A protein surface that sets a ridge of prolines beside a positively charged helix asks two things of a binder: nonpolar side chains to cover the rings, and polar partners for the charges next door. Here that surface belongs to the methylmalonic aciduria and homocystinuria type D protein from Cyanophyceae, and its partner is a 69-residue minibinder.

Target sequence: MEYSIHPPSPFIEQHWQSLLPDWSTPVLSLLIILQRSPACLIHDTSTSEQSKQYLRDRFIQLAQPIVEYLNQHRHRAEIFDPQTGFPYSSPHHRTPLNDVAVVHASLGYRLEQHGHCYCLLHPIWGTSVYPSIVMATVPPPLLHRLTMKLLQEAGGTH

Starting binder: VLRLTIKLPGLRIDIEILIYEDDGDTLIIIAITIYIYDERLGRYIRYIRYIVFDSKGRVTWTPPRYYDN

In silico complex, binder last:
């Protein structure tokens, strides 16, 4: 698993109100979490779907403490559900997030076409990568400070 | 919040000073956004940099990456 902190991509900077209709404050930072899959994710198999479900659940478990901390401290943060592209805590949906496009824009990772879709190409893991996004109303330096602290507390026993 | 915008032909600079409290520490974050018109692409290219002041002094911030295998 790796993570990185970014300013909003140009798309998010321009369209955050469509992505987060309940927000009155713009997105100032992204947390991108990338997880390596033990199984190939580019095929629609039961093994592929089970791996995606596991990685989704792990992402939500890791990200929720960060979101809760920010909301408790008079800021906003939201998990985007990698399965649906919609806010995890808000069922009101206008535009789903394309998390692969966010990673491409923010990290410059290439896209690879497989069948009818584009997959993210990780420089080390290839197409065995599961992208996930948190958005926040604090600038990247503060989100980074909090992410380091909270991920270390949640399970940084390595 | 203090905001300054400088506009020139093919160049825009936005400077924002943001103040936050975290764990009783005051953070002053200077966000510098530079837009440069790229004639080849026919659009502005955005560059953003942050300068952070905390109780330990000034720090230039670069987005980190962490690998945890």
């Amino acid at each position: 698993m790796e993570y990185s902190i970014h300013p909003p991509s140009p798309f998010i900077e321009q369209h955050w109100q469509s992505l987060l209709p309940d927000w009155s404050t713009p997105v100032l930072s992204l947390l991108i979490i990338l997880q390596r899959s033990p199984a190939c994710l580019i095929h629609d198999t039961s093994t592929s779907e089970q791996s995606k479900q596991y990685l989704r659940d792990r992402f939500i478990q890791l990200a929720q403490p960060i979101v809760e901390y920010l909301n408790q401290h008079r800021h906003r943060a939201e998990i985007f559900d990698p399965q649906t592209g919609f806010p995890y805590s808000s069922p009101h949906h206008r535009t789903p997030l394309n998390d692969v496009a966010v990673v491409h824009a923010s990290l410059g990772y290439r896209l690879e076409q497989h069948g009818h879709c584009y997959c993210l190409l990780h420089p080390i893991w290839g197409t065995s990568v599961y992208p996930s996004i948190v958005m926040a109303t604090v600038p990247p330096p503060l989100l980074h400070r909090l992410t380091m602290k909270l991920l270390q507390e949640a399970g940084g026993t390595h | 919040v203090l905001r300054l915008t400088i506009k020139l032909p093919g160049l825009r600079i936005d400077i924002e000073i943001l103040i936050y409290e975290d764990d009783g520490d005051t953070l002053i974050i200077i966000a510098i956004t530079i837009y440069i018109y790229d004639e080849r692409l026919g659009r502005y290219i955005r560059y953003i940099r942050y300068i952070v002041f905390d109780s330990k002094g000034r720090v230039t911030w670069t987005p980190p990456r962490y690998y945890d295998n």

At the start, binder residues L18, Y20, I29, Y50, V52 and W61 cover the target's P139 to P141. The binder's D22, D23 and D25 face target R145 and K149, while its tail runs along the target's N-terminus. All structures and outcomes here come from computation rather than measurement. Each step alters the working design, the best binder so far.

Step 1 evaluates L27Y, and this binder is predicted to bind more weakly than the working design. Leucine rests against target R145, and tyrosine keeps that contact while adding a hydrogen bond. However, the pose shifts, breaking the salt bridges from binder D22 to target K149 and from binder D25 to target R145. The larger ring probably costs its neighbours more than it contributes.

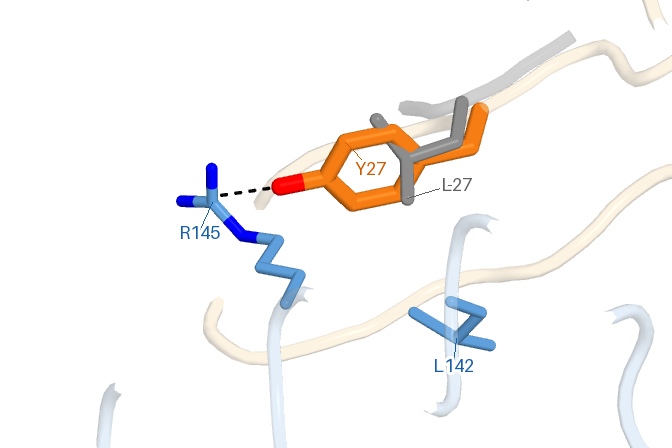
L27Y near target L142 and R145, with the old side chain gray, the new one orange and target residues blue. In every panel, a dashed line is a polar contact in that particular model; some don't hold up in repeat predictions, and the text doesn't count them.

Step 2 compares I29Y, R46L and W61V together with the working design; the computed outcome is strongly negative for binding. Beforehand, binder I29 and W61 cover the proline ridge, and binder R46 pairs with target E13. The variant cannot be placed reliably on the target, so the damage cannot be traced to any one substitution.

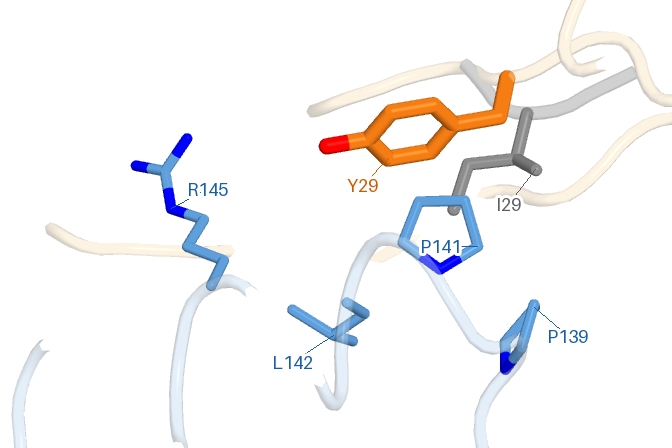
I29Y with target P139, P141, L142 and R145.

In step 3, swapping in Y66R is expected to leave an about equally good binder. Tyrosine lies against target Y3 and M148, and hydrogen-bonds to target H144 and the backbone of Y3. Arginine finds no lasting partner, which suggests that these tail contacts add little. The working design keeps Y66.

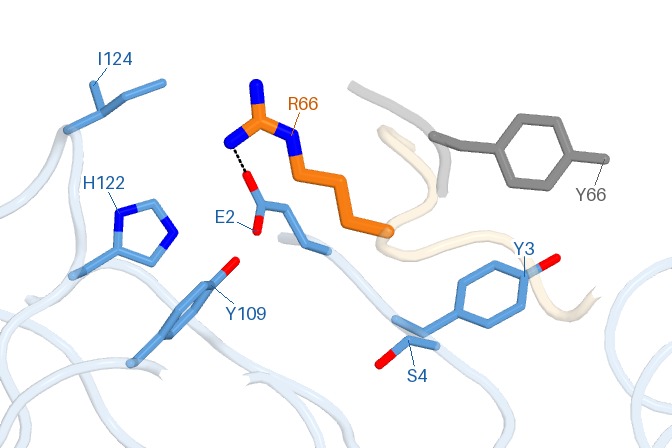
Y66R with target E2, Y3, S4, Y109, H122 and I124.

According to the prediction for step 4, L18R makes the binder better at holding the target. Leucine touches target P139, whereas arginine lies against target L28. No salt bridge appears, so the benefit may come from a longer side chain that can pack while leaving its charge in water. R18 joins the working design.

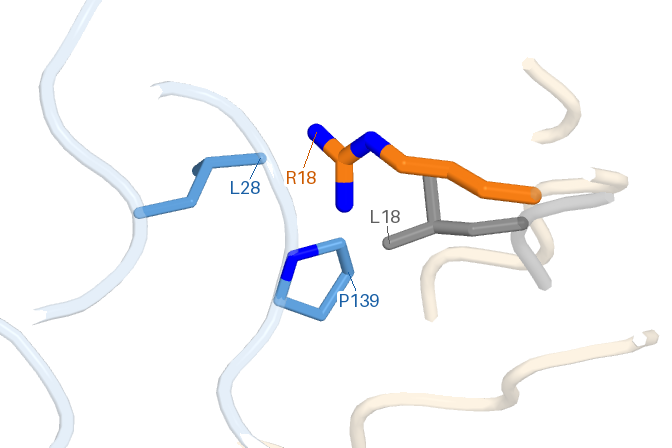
L18R with target L28 and P139.

Step 5 evaluates L27I, which is predicted to bind about as strongly as the working design. Both isomers lean on target R145, presumably offering it a similar nonpolar surface. L27 stays.

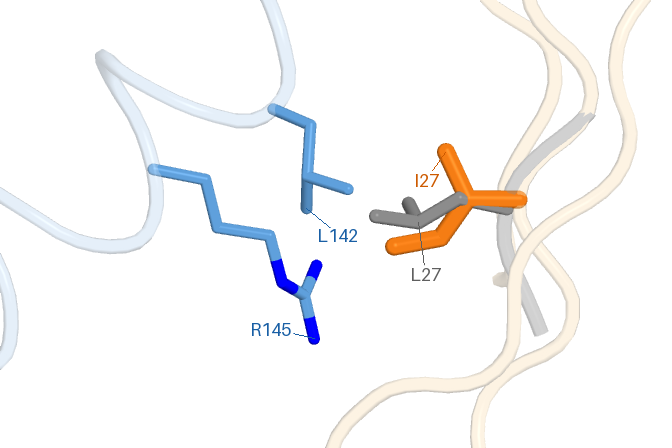
L27I with target L142 and R145.

For step 6, which combines R18I, I48W and Y67V, the computed effect on binding is sharply negative. In the working design, these positions touch target L28, P7 and E2, respectively. Losing the arginine or crowding P7 with tryptophan could be responsible, but the variant has no trustworthy pose in which to check either idea.

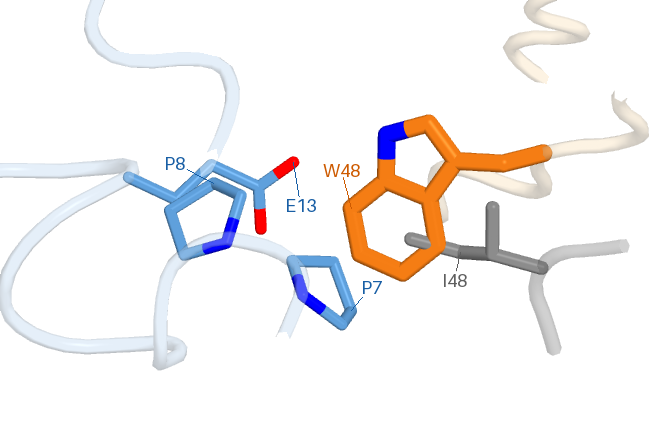
I48W with target P7, P8 and E13.

Swapping in R46W at step 7 is expected to leave a weaker binder. Arginine forms a salt bridge with target E13 and a hydrogen bond to the backbone of target P8; tryptophan makes no consistent contact. This isolated change suggests that the site rewards a flexible, positively charged hydrogen-bond donor, which aromatic bulk cannot replace.

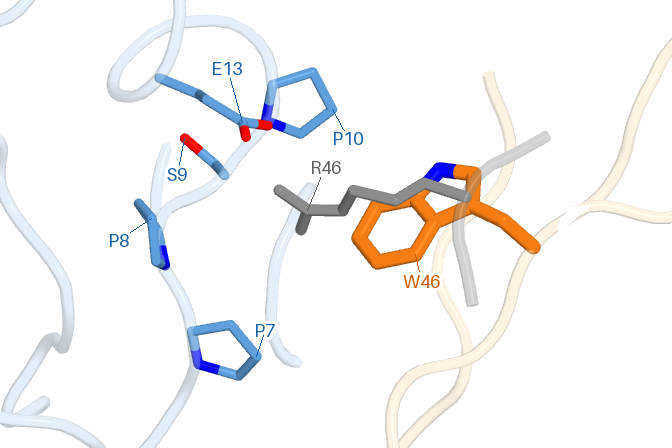
R46W with target P7, P8, S9, P10 and E13.

According to the prediction for step 8, Y20Q, D22P and D68S make the binder far worse at holding the target. Binder Y20 ordinarily covers target H75, P139 and L142, and binder D22 hydrogen-bonds to target Y69 and pairs with R145 and K149. Binder D68 has no stable contact by now. No dependable pose emerges. Proline removes a charge and may distort the strand, but its effect is not separated from the others.

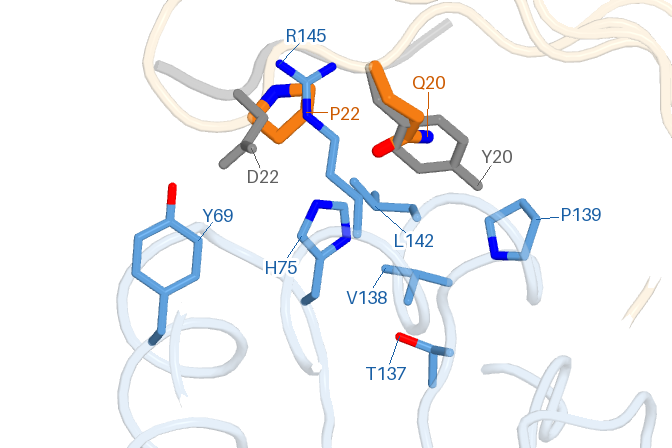
Y20Q and D22P with target Y69, H75, P139, L142 and R145.

Step 9 evaluates P64V, and the modelled binding roughly matches that of the working design. Proline only grazes target S4 and I5. Valine settles against target H144, and binder R65 picks up target L107, yet these added contacts bring no clear gain. P64 is retained.

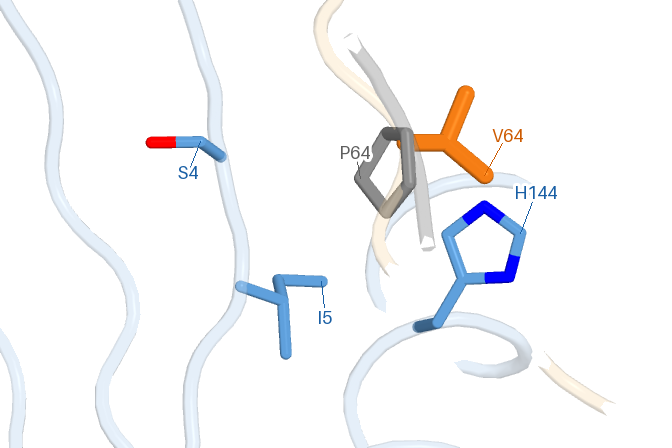
P64V with target S4, I5 and H144.

Step 10 sets Y20D, I45V and Y66E against the working design; the computed outcome is negative for binding. Aspartate at binder position 20 keeps target L142 but loses H75 and P139. Binder Y66, which now rests on target H6 and L107, gives way to an unengaged glutamate, and position 45 has no regular contact either way. The pose shifts, and binder I29 leaves target P141. Lost aromatic packing is a plausible cause, although no substitution is isolated.

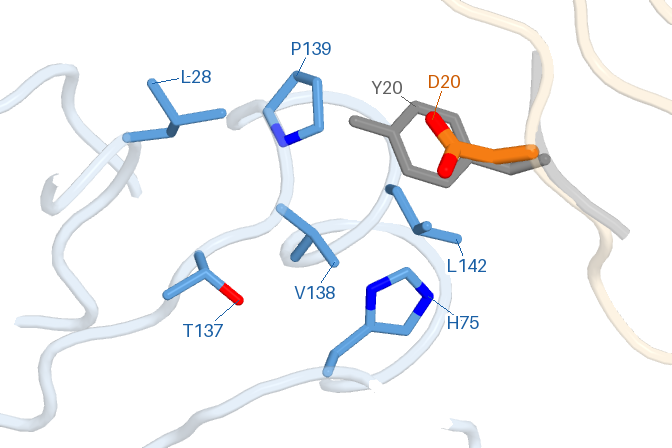
Y20D with target L28, H75, P139 and L142.

In step 11, swapping in Y20N, L27I and Y67F is expected to leave a much weaker binder. The original residues touch the target around P139, at R145 and at E2, respectively; the variant's placement is too uncertain to read. Since L27I alone is neutral, suspicion falls on the other substitutions, particularly the loss of the ring at position 20.

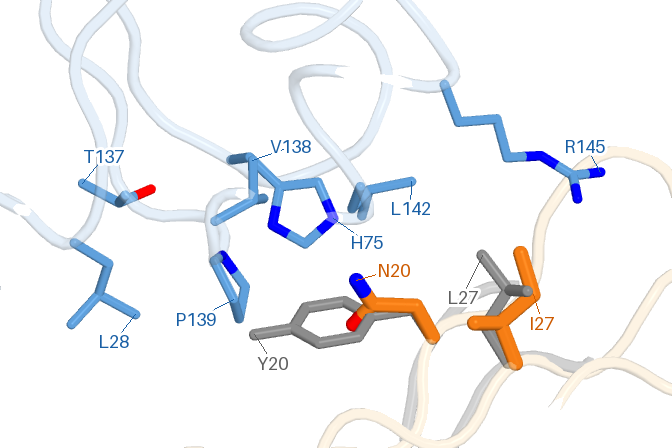
Y20N and L27I with target H75, P139, L142 and R145.

According to the prediction for step 12, I6L, R65Y and Y66D make the binder better at holding the target. Binder R65 merely brushes target Y3 and S4, whereas Y65 lies across target S106, L107 and G108. Binder D66 gives up the contacts with target H6 and L107, and binder position 6 remains unengaged. As the pose shifts, binder D54 gains a salt bridge with target R145 and binder P64 meets target H6. The new ring placement and charge pair may both help, but credit belongs to the set. All three substitutions enter the working design.

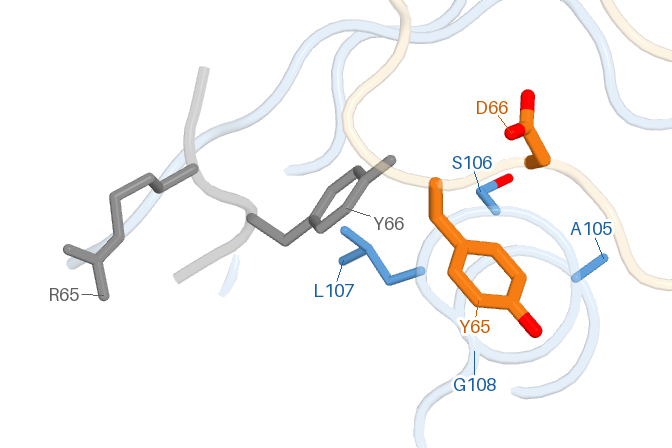
R65Y and Y66D with target A105, S106, L107 and G108.

Step 13 evaluates L27I, R58I and T62I, and this binder is predicted to bind about as strongly as the working design. Binder position 27 still touches target R145, while positions 58 and 62 have no persistent contact before or after. The added nonpolar surface apparently finds nothing to cover, and the set is dropped.

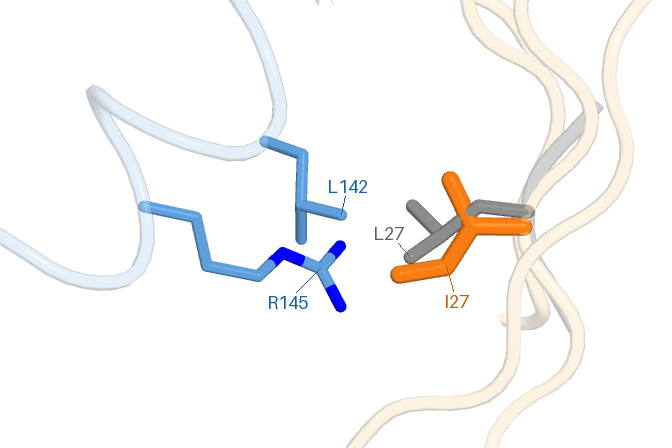
L27I beside target L142 and R145.

For E16V in step 14, the computed outcome is essentially flat for binding. Neither glutamate nor valine engages the target steadily, which probably explains why removing the charge matters so little. E16 remains.

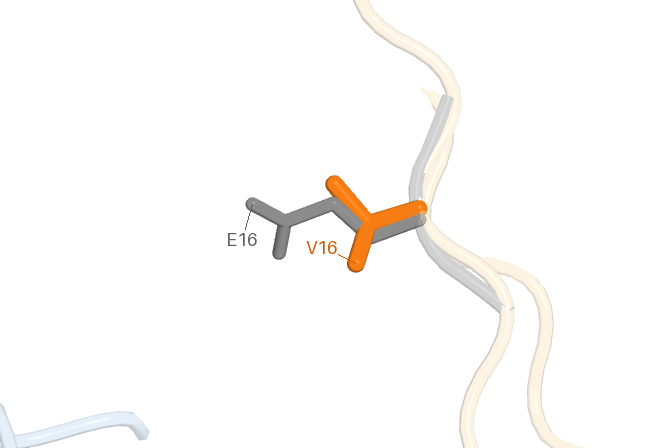
E16V, with no target residue close enough to be drawn.

Swapping in L27I at step 15 is expected to leave a comparably good binder. Packing against target R145 persists, while binder D22 loses its touch on target L142 at no evident cost. The working design is unchanged.

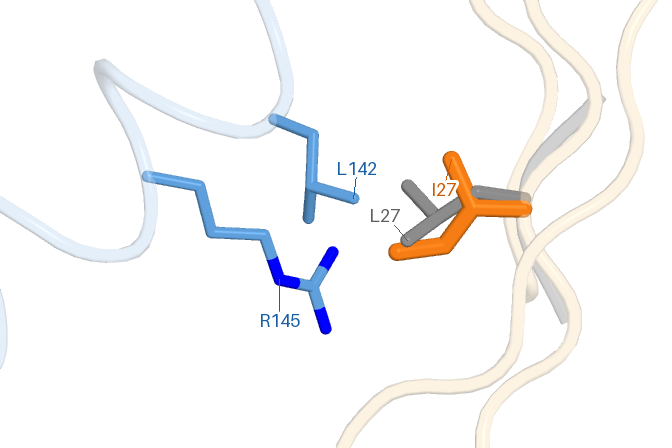
L27I near target L142 and R145.

According to the prediction for step 16, R46H, W61Y and Y65L make the binder worse at holding the target. Histidine loses arginine's links to target P8 and E13, and binder Y35 also loses a hydrogen bond to E13. Binder Y61 keeps neither tryptophan's packing against target I5, P140 and P141 nor its hydrogen bond to H144. Binder L65 touches target H144 instead of S106 to G108. Any of these losses could contribute.

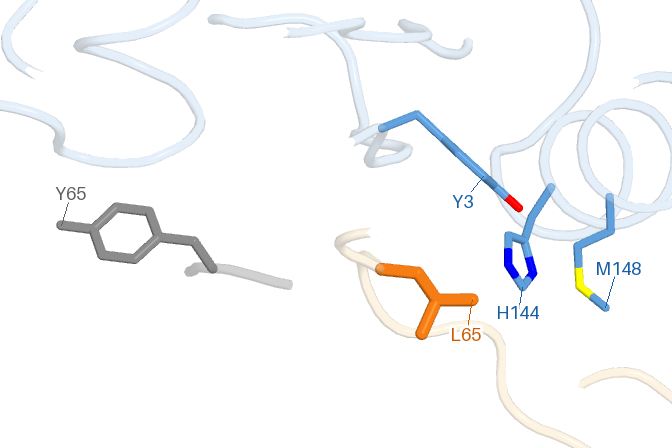
Y65L with target Y3, H144 and M148.

Step 17 evaluates L2I, L27I and Y44F, with predicted binding about level with the working design. Binder position 27 again rests on target R145, and positions 2 and 44 make no sustained contact in either form. These conservative substitutions are not carried forward.

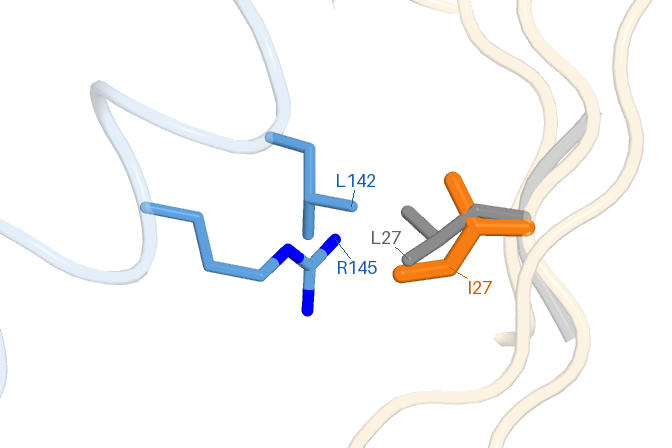
L27I alongside target L142 and R145.

The best design overall comes from step 12 and carries I6L, L18R, R65Y and Y66D. It is predicted to bind far better than the starting binder, with a confidently modelled interface.

Final binder: VLRLTLKLPGLRIDIEIRIYEDDGDTLIIIAITIYIYDERLGRYIRYIRYIVFDSKGRVTWTPPYDYDN

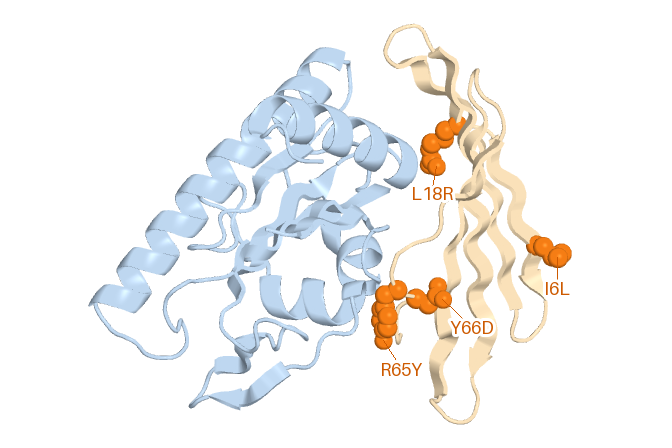
The whole final complex, with the target pale blue, the binder pale orange and the side chains that differ from the start as orange spheres.

The predictions favor a binder that covers the target's P139 to L142 with aromatic and branched side chains, here Y20, I29, Y50, V52 and W61. That advice rests on contacts and combined substitutions, since none of these positions is changed alone. Beside them, the binder's acidic D22, D23, D25 and D54 complement target R145 and K149. Single substitutions support arginine at binder position 18, against target L28, and at position 46, facing target P8 and E13. Binder position 27 accepts leucine or isoleucine. In the tail, the favored combination includes a tyrosine at position 65 lying over target S106 to G108.

The predictions argue against tyrosine at binder position 27, tryptophan at 46, and combinations that replace Y20 with a smaller polar residue or shrink W61. They also give little reason to chase extra contacts for their own sake, especially when a new hydrogen bond comes at the expense of existing salt bridges.